# Fitting a minibinder to a FimD/PapC C-terminal domain

How does a small protein grip a surface of strands and loops where greasy side chains lie among hydroxyls and charges? Covering the nonpolar parts releases water, but any polar group buried along the way needs a new partner. That is the problem posed by our target, a FimD/PapC C-terminal domain-containing protein from Escherichia coli.

Here is the target: MGNSIDVEKNISSVVPTQGALVRANFDTRIGVRALITVTQGGKPVPFGSLVRENSTGITSMVGDDGQVYLSGAPLPGELLVQWGDGANSRCIAHYVLPKQSLQQAVTVISAVCTHPGS

And here is the starting 76-residue binder: SLEFKKVTKLTVRYEDGKYRVTLEDEDGEKREYVTSNPADIRFDKDSGQLAVRSDDGKMVFFSKDRDGNLEFLQVN

Predicted structure:
Amino acid sequence: MGNSIDVEKNISSVVPTQGALVRANFDTRIGVRALITVTQGGKPVPFGSLVRENSTGITSMVGDDGQVYLSGAPLPGELLVQWGDGANSRCIAHYVLPKQSLQQAVTVISAVCTHPGS
Amino acid sequence: SLEFKKVTKLTVRYEDGKYRVTLEDEDGEKREYVTSNPADIRFDKDSGQLAVRSDDGKMVFFSKDRDGNLEFLQVN
């Protein structure tokens, strides 16, 4: 049996609660789609590493070759990348997306990941 | 190269030692990605993101955007 993700359309729109508040909540979601290649010491961070963007709380996962895909990324951001519980199994990458990423479907950049506190 | 699309349907099946990921995109096009190695398919419960490294060498991310709509990004 496979897993499927079916988005039932208009479920939230048929719940008649707090319509004005619903609009206000949508206005706070700003961000872009970014594919960020993350390296530490010249090597890609490990496949399957956990990623958290500090300012938004958005999480993601490292794919092949250190690639991290974020949907809703802020233009400047900070990624905590971790592949274990120890201090040597995590790093922090700072990135800045160019302004033109607001007009692109996906923006591609690179970021260097360093040991926390360095 | 990159290919980005919104997704209307995503199914993951495990049969005969293979993970088979099928999708239908917003244009009605259907795609399939297969991996024989469980280490090449990962699901993160917190983000809802699925990452697949297919046997043919494609890397694909299936993700929900901030509004909950499903999307995919293929990296060749």
């Amino acid at each position: 049996m496979g897993n499927s993700i079916d988005v039932e359309k208009n479920i939230s729109s048929v719940v008649p609660t707090q319509g004005a508040l619903v609009r206000a909540n949508f206005d706070t979601r700003i961000g872009v789609r970014a594919l960020i290649t993350v390296t530490q010491g010249g090597k890609p961070v490990p496949f399957g590493s956990l990623v958290r963007e500090n300012s938004t709380g958005i999480t993601s996962m490292v794919g092949d070759d250190g690639q991290v895909y974020l949907s809703g990324a802020p233009l400047p951001g900070e990624l905590l990348v971790q592949w274990g519980d120890g201090a040597n199994s995590r790093c922090i990458a700072h990135y800045v997306l160019p302004k033109q990423s607001l007009q692109q479907a996906v923006t591609v950049i690179s970021a260097v990941c360093t040991h926390p506190g360095s | 190269s990159l290919e980005f699309k919104k997704v209307t349907k995503l199914t993951v099946r495990y049969e005969d030692g293979k993970y088979r990921v099928t999708l239908e995109d917003e244009d009605g096009e259907k795609r399939e990605y297969v991996t024989s190695n469980p280490a090449d398919i990962r699901f993160d419960k917190d983000s809802g993101q699925l990452a697949v490294r297919s046997d043919d060498g494609k890397m694909v991310f299936f993700s929900k955007d901030r509004d909950g709509n499903l999307e995919f990004l293929q990296v060749n």

The structures and binding outcomes we will discuss are computational estimates, and none has been measured.

At the outset, binder Phe61 and Leu73 rest on target Tyr69, while binder Arg42, Arg53 and Met59 gather around target Phe47. Binder Asp65 and Glu71 form salt bridges with target Arg33. We compare each mutant with the current lead, beginning with this design.

## 1. R13L and S63E

With R13L and S63E, the binder is far less likely to bind, by the model. No reliable pose emerges. Binder Ser63 sat against target Tyr69, where a glutamate may be costly to bury. Binder Arg13 had no steady target contact, though losing it could affect the fold.

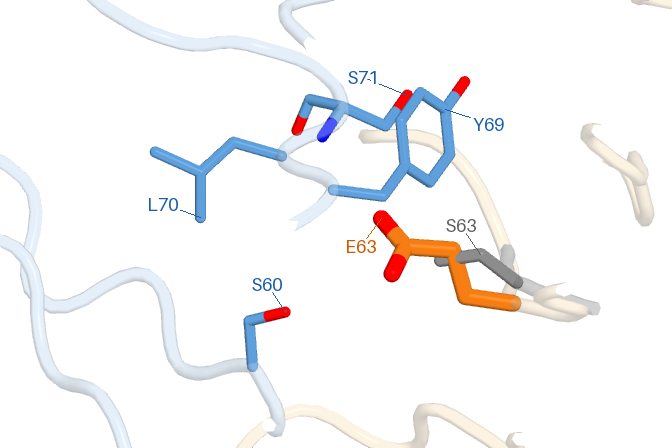
S63E laid onto the earlier pose near target Tyr69, Leu70 and Ser71, with the old side chain gray, the new one orange and target residues blue. The close-ups each come from a single predicted structure, whose polar contacts are dashed; the text follows the consensus of the predictions, so the two can differ.

## 2. T11D and Q49E

T11D and Q49E leave predicted affinity about the same. In a shifted pose, binder Glu49 keeps the glutamine's hydrogen bonds to target Ser60 and the Met61 backbone but loses the one to the Tyr69 backbone. Binder position 11 stays out of steady contact. We keep the starting design.

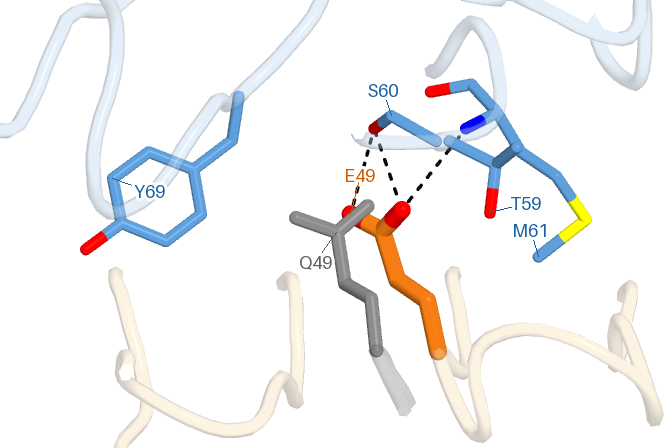
Q49E beside target Thr59, Ser60, Met61 and Tyr69.

## 3. T8L and F61W

The mutant carrying T8L and F61W is predicted to bind far better. Binder Phe61 lay on target Gly63, Gln67 and Tyr69. As the pose shifts, tryptophan keeps these, reaches Leu35 and Val68, and hydrogen-bonds to Ser60 and the Met61 backbone. A broad ring with an NH plausibly suits this mixed surface, although binder Leu8, with no steady contact, may also contribute. This becomes the current lead.

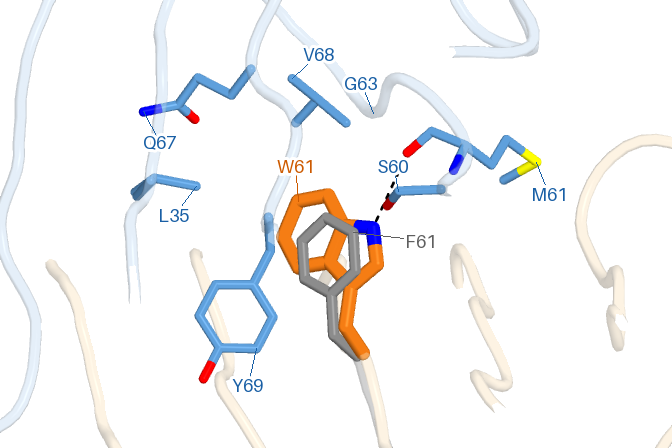
F61W among target Leu35, Ser60, Met61, Gln67 and Tyr69, with the old binder laid onto the new pose.

## 4. E15A and K64N

Together, E15A and K64N are expected to reduce affinity. Binder Lys64 lay against target Phe26 and made backbone hydrogen bonds with Phe26 and Arg29; the shorter asparagine meets Asn10 instead, in a shifted pose. Binder Ala15 gives up a faint touch on target Gln18 and Gly19. Either loss could matter, and neither change is kept.

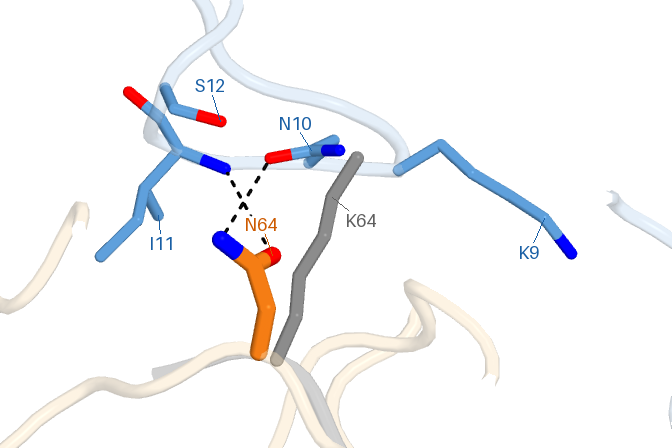
K64N near target Lys9, Asn10, Ile11 and Ser12, with the old binder laid onto the new pose.

## 5. D44N and S47D

D44N and S47D make binding more likely, by the model. Both binder positions keep their hydrogen bonds to target Thr59, and Asp47 adds a salt bridge to target Arg29. In effect, a negative charge moves from a strand to a loop where it finds a partner, which may explain the gain. Both changes go forward.

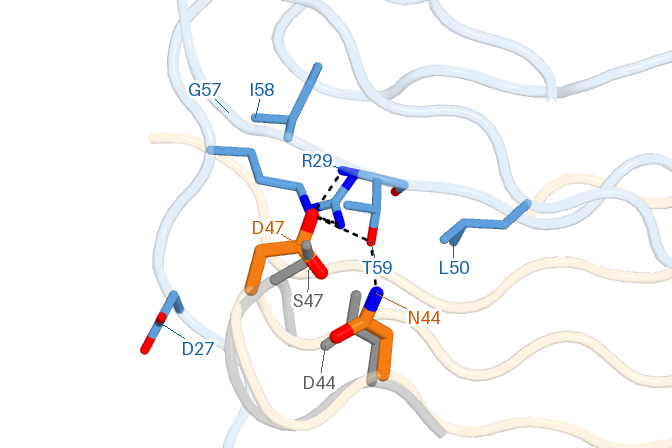
S47D and D44N with target Asp27, Arg29, Ile58 and Thr59.

## 6. R13L and L70Y

Combining R13L with L70Y gives a mutant predicted to bind far worse, with no dependable pose. Binder Leu70 rested on target Phe26, and tyrosine may be too bulky there. But R13L also appeared in mutant 1, so it is a suspect too. The current lead stands.

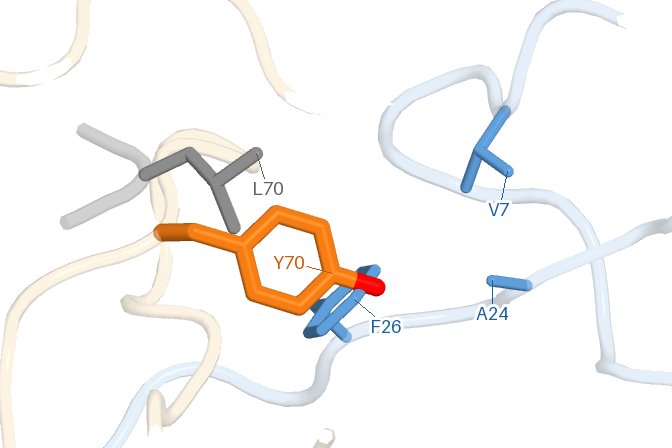
L70Y laid onto the earlier pose, near target Val7, Ala24 and Phe26.

## 7. F4L and A51I

F4L with A51I is expected to enhance affinity. Binder Leu4 retains target Arg33 but lets go of Ala105 and Val106, and binder Leu2 picks up Val106 as the pose shifts. Binder Ala51 reached only target Met61, whereas isoleucine spans Met61 and Phe47. Fuller coverage of that greasy patch is a plausible source of the gain. We carry both forward.

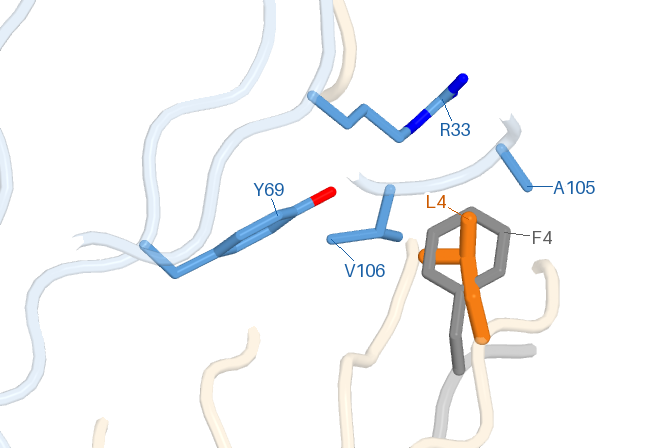
F4L beside target Arg33, Tyr69, Ala105 and Val106.

## 8. L4T and R42L

After L4T and R42L, the binder is about as likely to bind, by the model. Binder Thr4 only grazes target Arg33. Binder Leu42 covers target Phe47 and Met61 just as arginine did, suggesting that the arginine serves mainly through its hydrocarbon stem. The current lead stays.

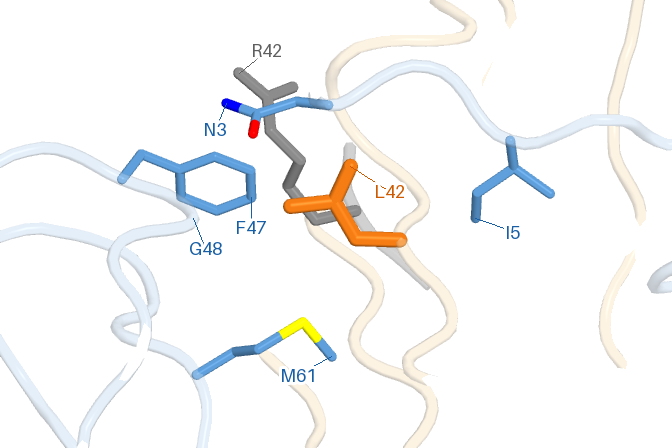
R42L next to target Phe47, Gly48 and Met61.

## 9. D47T and W61F

Predicted binding holds roughly level with D47T and W61F. Binder Thr47 loses the aspartate's hydrogen bond to target Thr59. Binder Phe61 loses the bond to the target Met61 backbone but still covers Leu35, Gly63, Gln67 and Tyr69. In this setting, then, ring coverage may matter more than tryptophan's NH. We keep Asp47 and Trp61 in the binder.

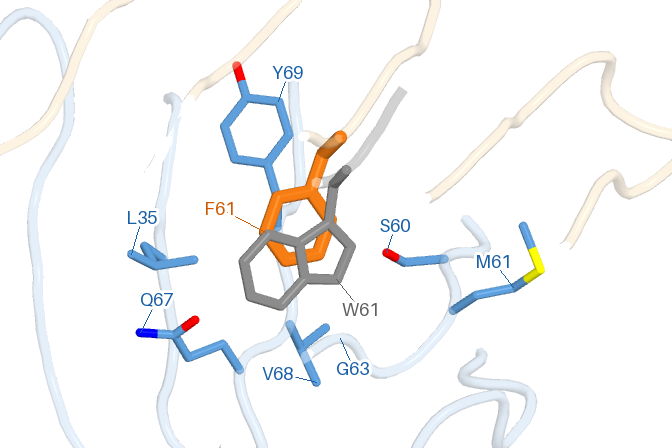
W61F among target Leu35, Met61, Gly63, Gln67 and Tyr69.

## 10. R53M and K64A

The pair R53M and K64A is expected to reduce affinity sharply. Binder Met53 still touches target Phe47, but arginine's salt bridge to target Asp64 is gone. Binder position 64, previously at the fringe, meets target Phe26 as the pose shifts, and binder Arg42 and Ile51 leave Phe47. The salt bridge may have held this end in register. We drop the pair.

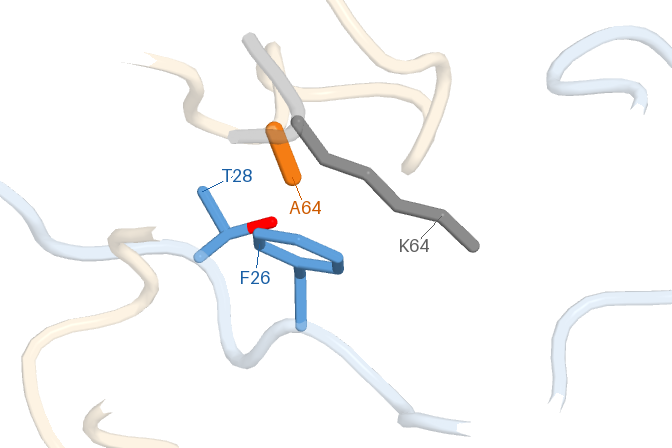
K64A near target Phe26 and Thr28, with the old binder laid onto the new pose.

## 11. Q49L and L73F

Q49L and L73F yield a mutant predicted to bind about as well. Binder Leu49 settles on target Thr59, Ser60 and Met61, where glutamine made only light contact. Binder Phe73 extends from target Tyr69 to Leu35 and Val106, but binder Leu2 loses Val106. The added packing may be offset by such losses, and the current lead remains.

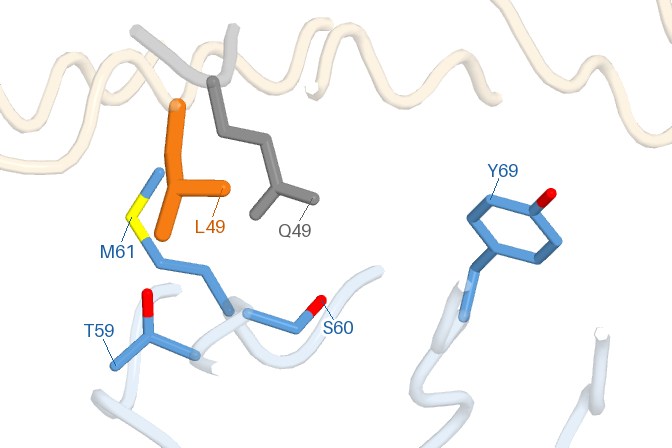
Q49L beside target Thr59, Ser60, Met61 and Tyr69.

## 12. K64M and V75N

With K64M and V75N, the binder is predicted to bind much worse. Binder position 64 stays marginal, while binder Asn75 trades valine's light touch on target Leu35 and Gln67 for a hydrogen bond to Gln67. The pose shifts and binder Phe43 leaves target Ile5, but these contacts hardly explain so large a drop. Neither change is kept.

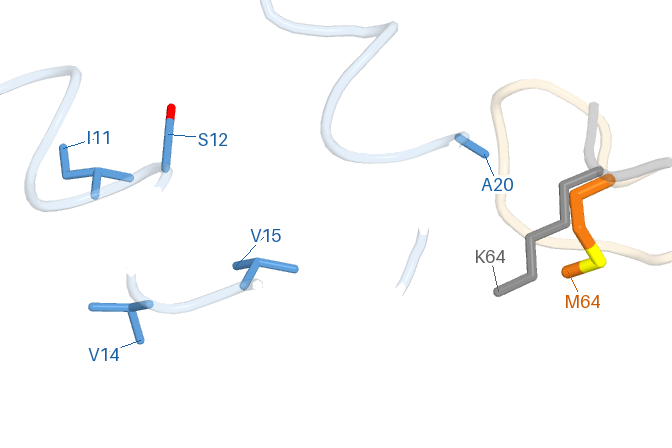
K64M with target Ile11, Ser12, Val14, Val15 and Ala20.

## 13. S63I and R66L

S63I and R66L make the binder more likely to bind, by the model. Binder Ser63 only brushed target Tyr69; in a shifted pose, isoleucine lies across Tyr69, Leu70 and Ser71. Binder Leu66 packs against target Arg29 and Gly72, and its backbone hydrogen-bonds to Arg29. Better nonpolar coverage and less positive charge near that arginine could both help. This is now the current lead.

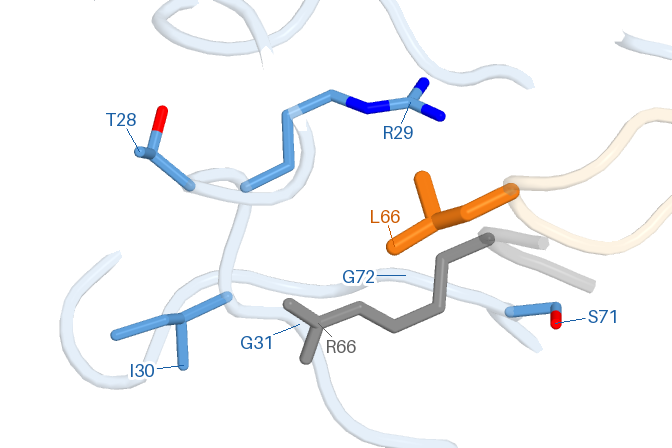
R66L among target Thr28, Arg29, Gly31, Ser71 and Gly72.

## 14. Q49P and K64Y

Introducing Q49P and K64Y is expected to reduce affinity. Binder Gln49 hydrogen-bonded to target Thr59; proline rests on Ser60 and Met61 instead, and binder Asp47 also loses its Thr59 bond as the pose shifts. Since leucine was tolerated here, proline's distortion of the strand is a reasonable suspect. Binder Tyr64 merely skims target Ser71. We keep the current lead.

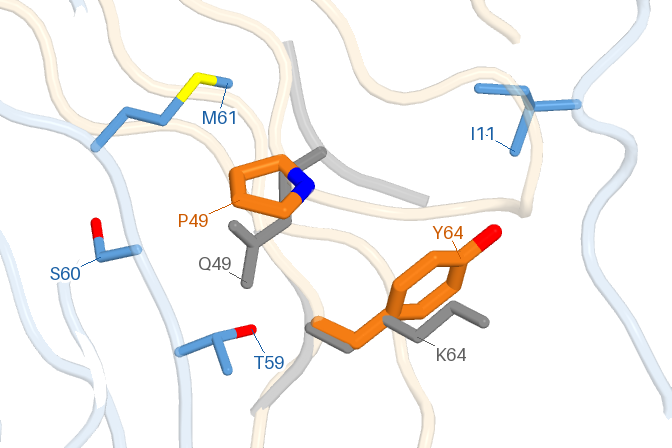
Q49P and K64Y near target Ile11, Thr59, Ser60 and Met61, with the old binder laid onto the new pose.

## 15. L50D and R53A

The L50D and R53A mutant is far less likely to bind, by the model. It adopts a different pose, with binder Asp50 against target Phe26. Binder Ala53 touches target Phe47 but cannot pair with target Asp64, echoing mutant 10. Swapping a strand leucine for a charge may also unsettle the fold. Both changes are set aside.

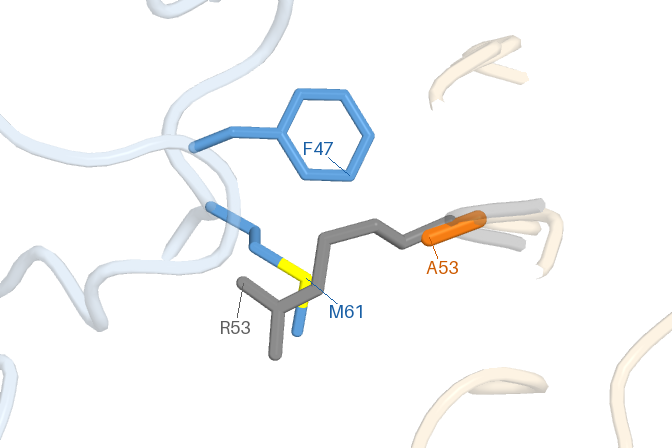
R53A near target Phe47 and Met61, with the old binder laid onto the new pose.

## 16. T11Q and K64D

Expected affinity changes little with T11Q and K64D. Binder position 11 still has no steady contact, and position 64 only grazes target Ser71, whichever charge it carries. So lysine is apparently not essential there, despite the earlier losses that accompanied its replacement. The current lead is unchanged.

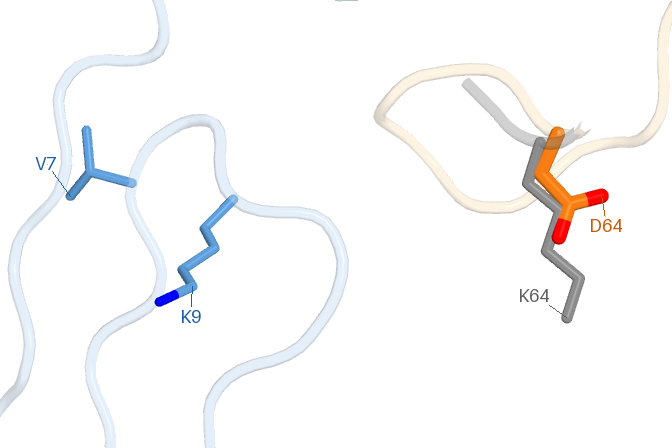
K64D near target Val7 and Lys9.

## 17. R42Q and L73F

R42Q with L73F is predicted to bind far worse, and no trustworthy pose is found. Binder Arg42 covered target Phe47, Gly48 and Met61, and binder Leu73 rested on target Tyr69. Because L73F was tolerated in mutant 11, suspicion falls on glutamine, which offers less hydrocarbon than arginine or leucine. We discard the pair.

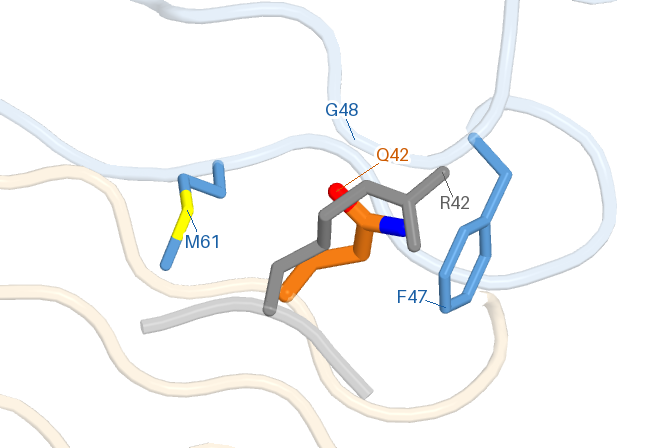
R42Q laid onto the earlier pose, beside target Phe47, Gly48 and Met61.

## 18. I63P and D65N

I63P and D65N lower the modelled likelihood of binding. Binder Pro63 keeps target Tyr69 but loses Leu70 and Ser71, while neutral binder Asn65 forfeits the salt bridge to target Arg33. The pose shifts, and lost packing, lost charge pairing or a disturbed strand could each be responsible. Neither change is kept.

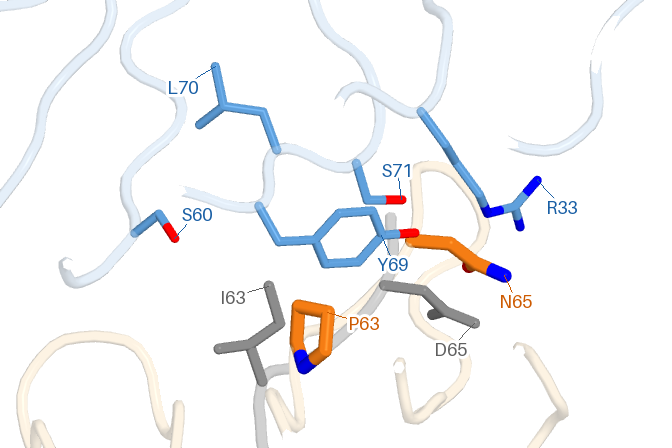
I63P and D65N with target Arg33, Tyr69, Leu70 and Ser71.

## What this target wants

The best design overall is mutant 13, which accumulates F4L, T8L, D44N, S47D, A51I, F61W, S63I and R66L. It is predicted to bind far better than the start, with a confidently modelled interface.

Its sequence is: SLELKKVLKLTVRYEDGKYRVTLEDEDGEKREYVTSNPADIRFNKDDGQLIVRSDDGKMVWFIKDLDGNLEFLQVN

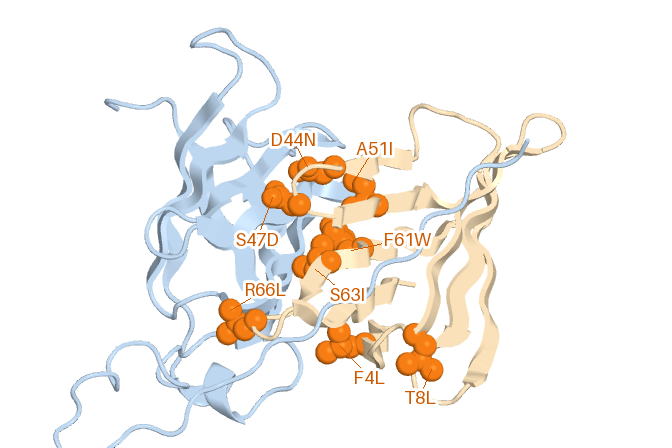
The final complex, with the target pale blue, the binder pale orange and side chains that differ from the start as orange spheres.

Because the changes came in pairs, individual credit remains an inference. Still, the predictions favor covering two nonpolar patches. Around target Tyr69, they favor an aromatic ring at binder position 61, isoleucine at 63 and a hydrophobe at 73, with leucine at 66 against the neighboring target loop. Over target Phe47 and Met61, they favor isoleucine at binder position 51 and the hydrocarbon of arginine or leucine at 42, with binder Met59 also resting on Phe47.

At the edges, the predictions favor matched charges: binder Arg53 with target Asp64, and binder Asp65 and Glu71 with target Arg33. Binder positions 4, 11, 47 and 49 allow some variety.

They disfavor removing binder Arg53, placing glutamine at 42 or glutamate at 63, and putting proline in the contacting strands. R13L also warrants caution, since both mutants carrying it lack a reliable pose even though that binder position makes no steady contact with the target.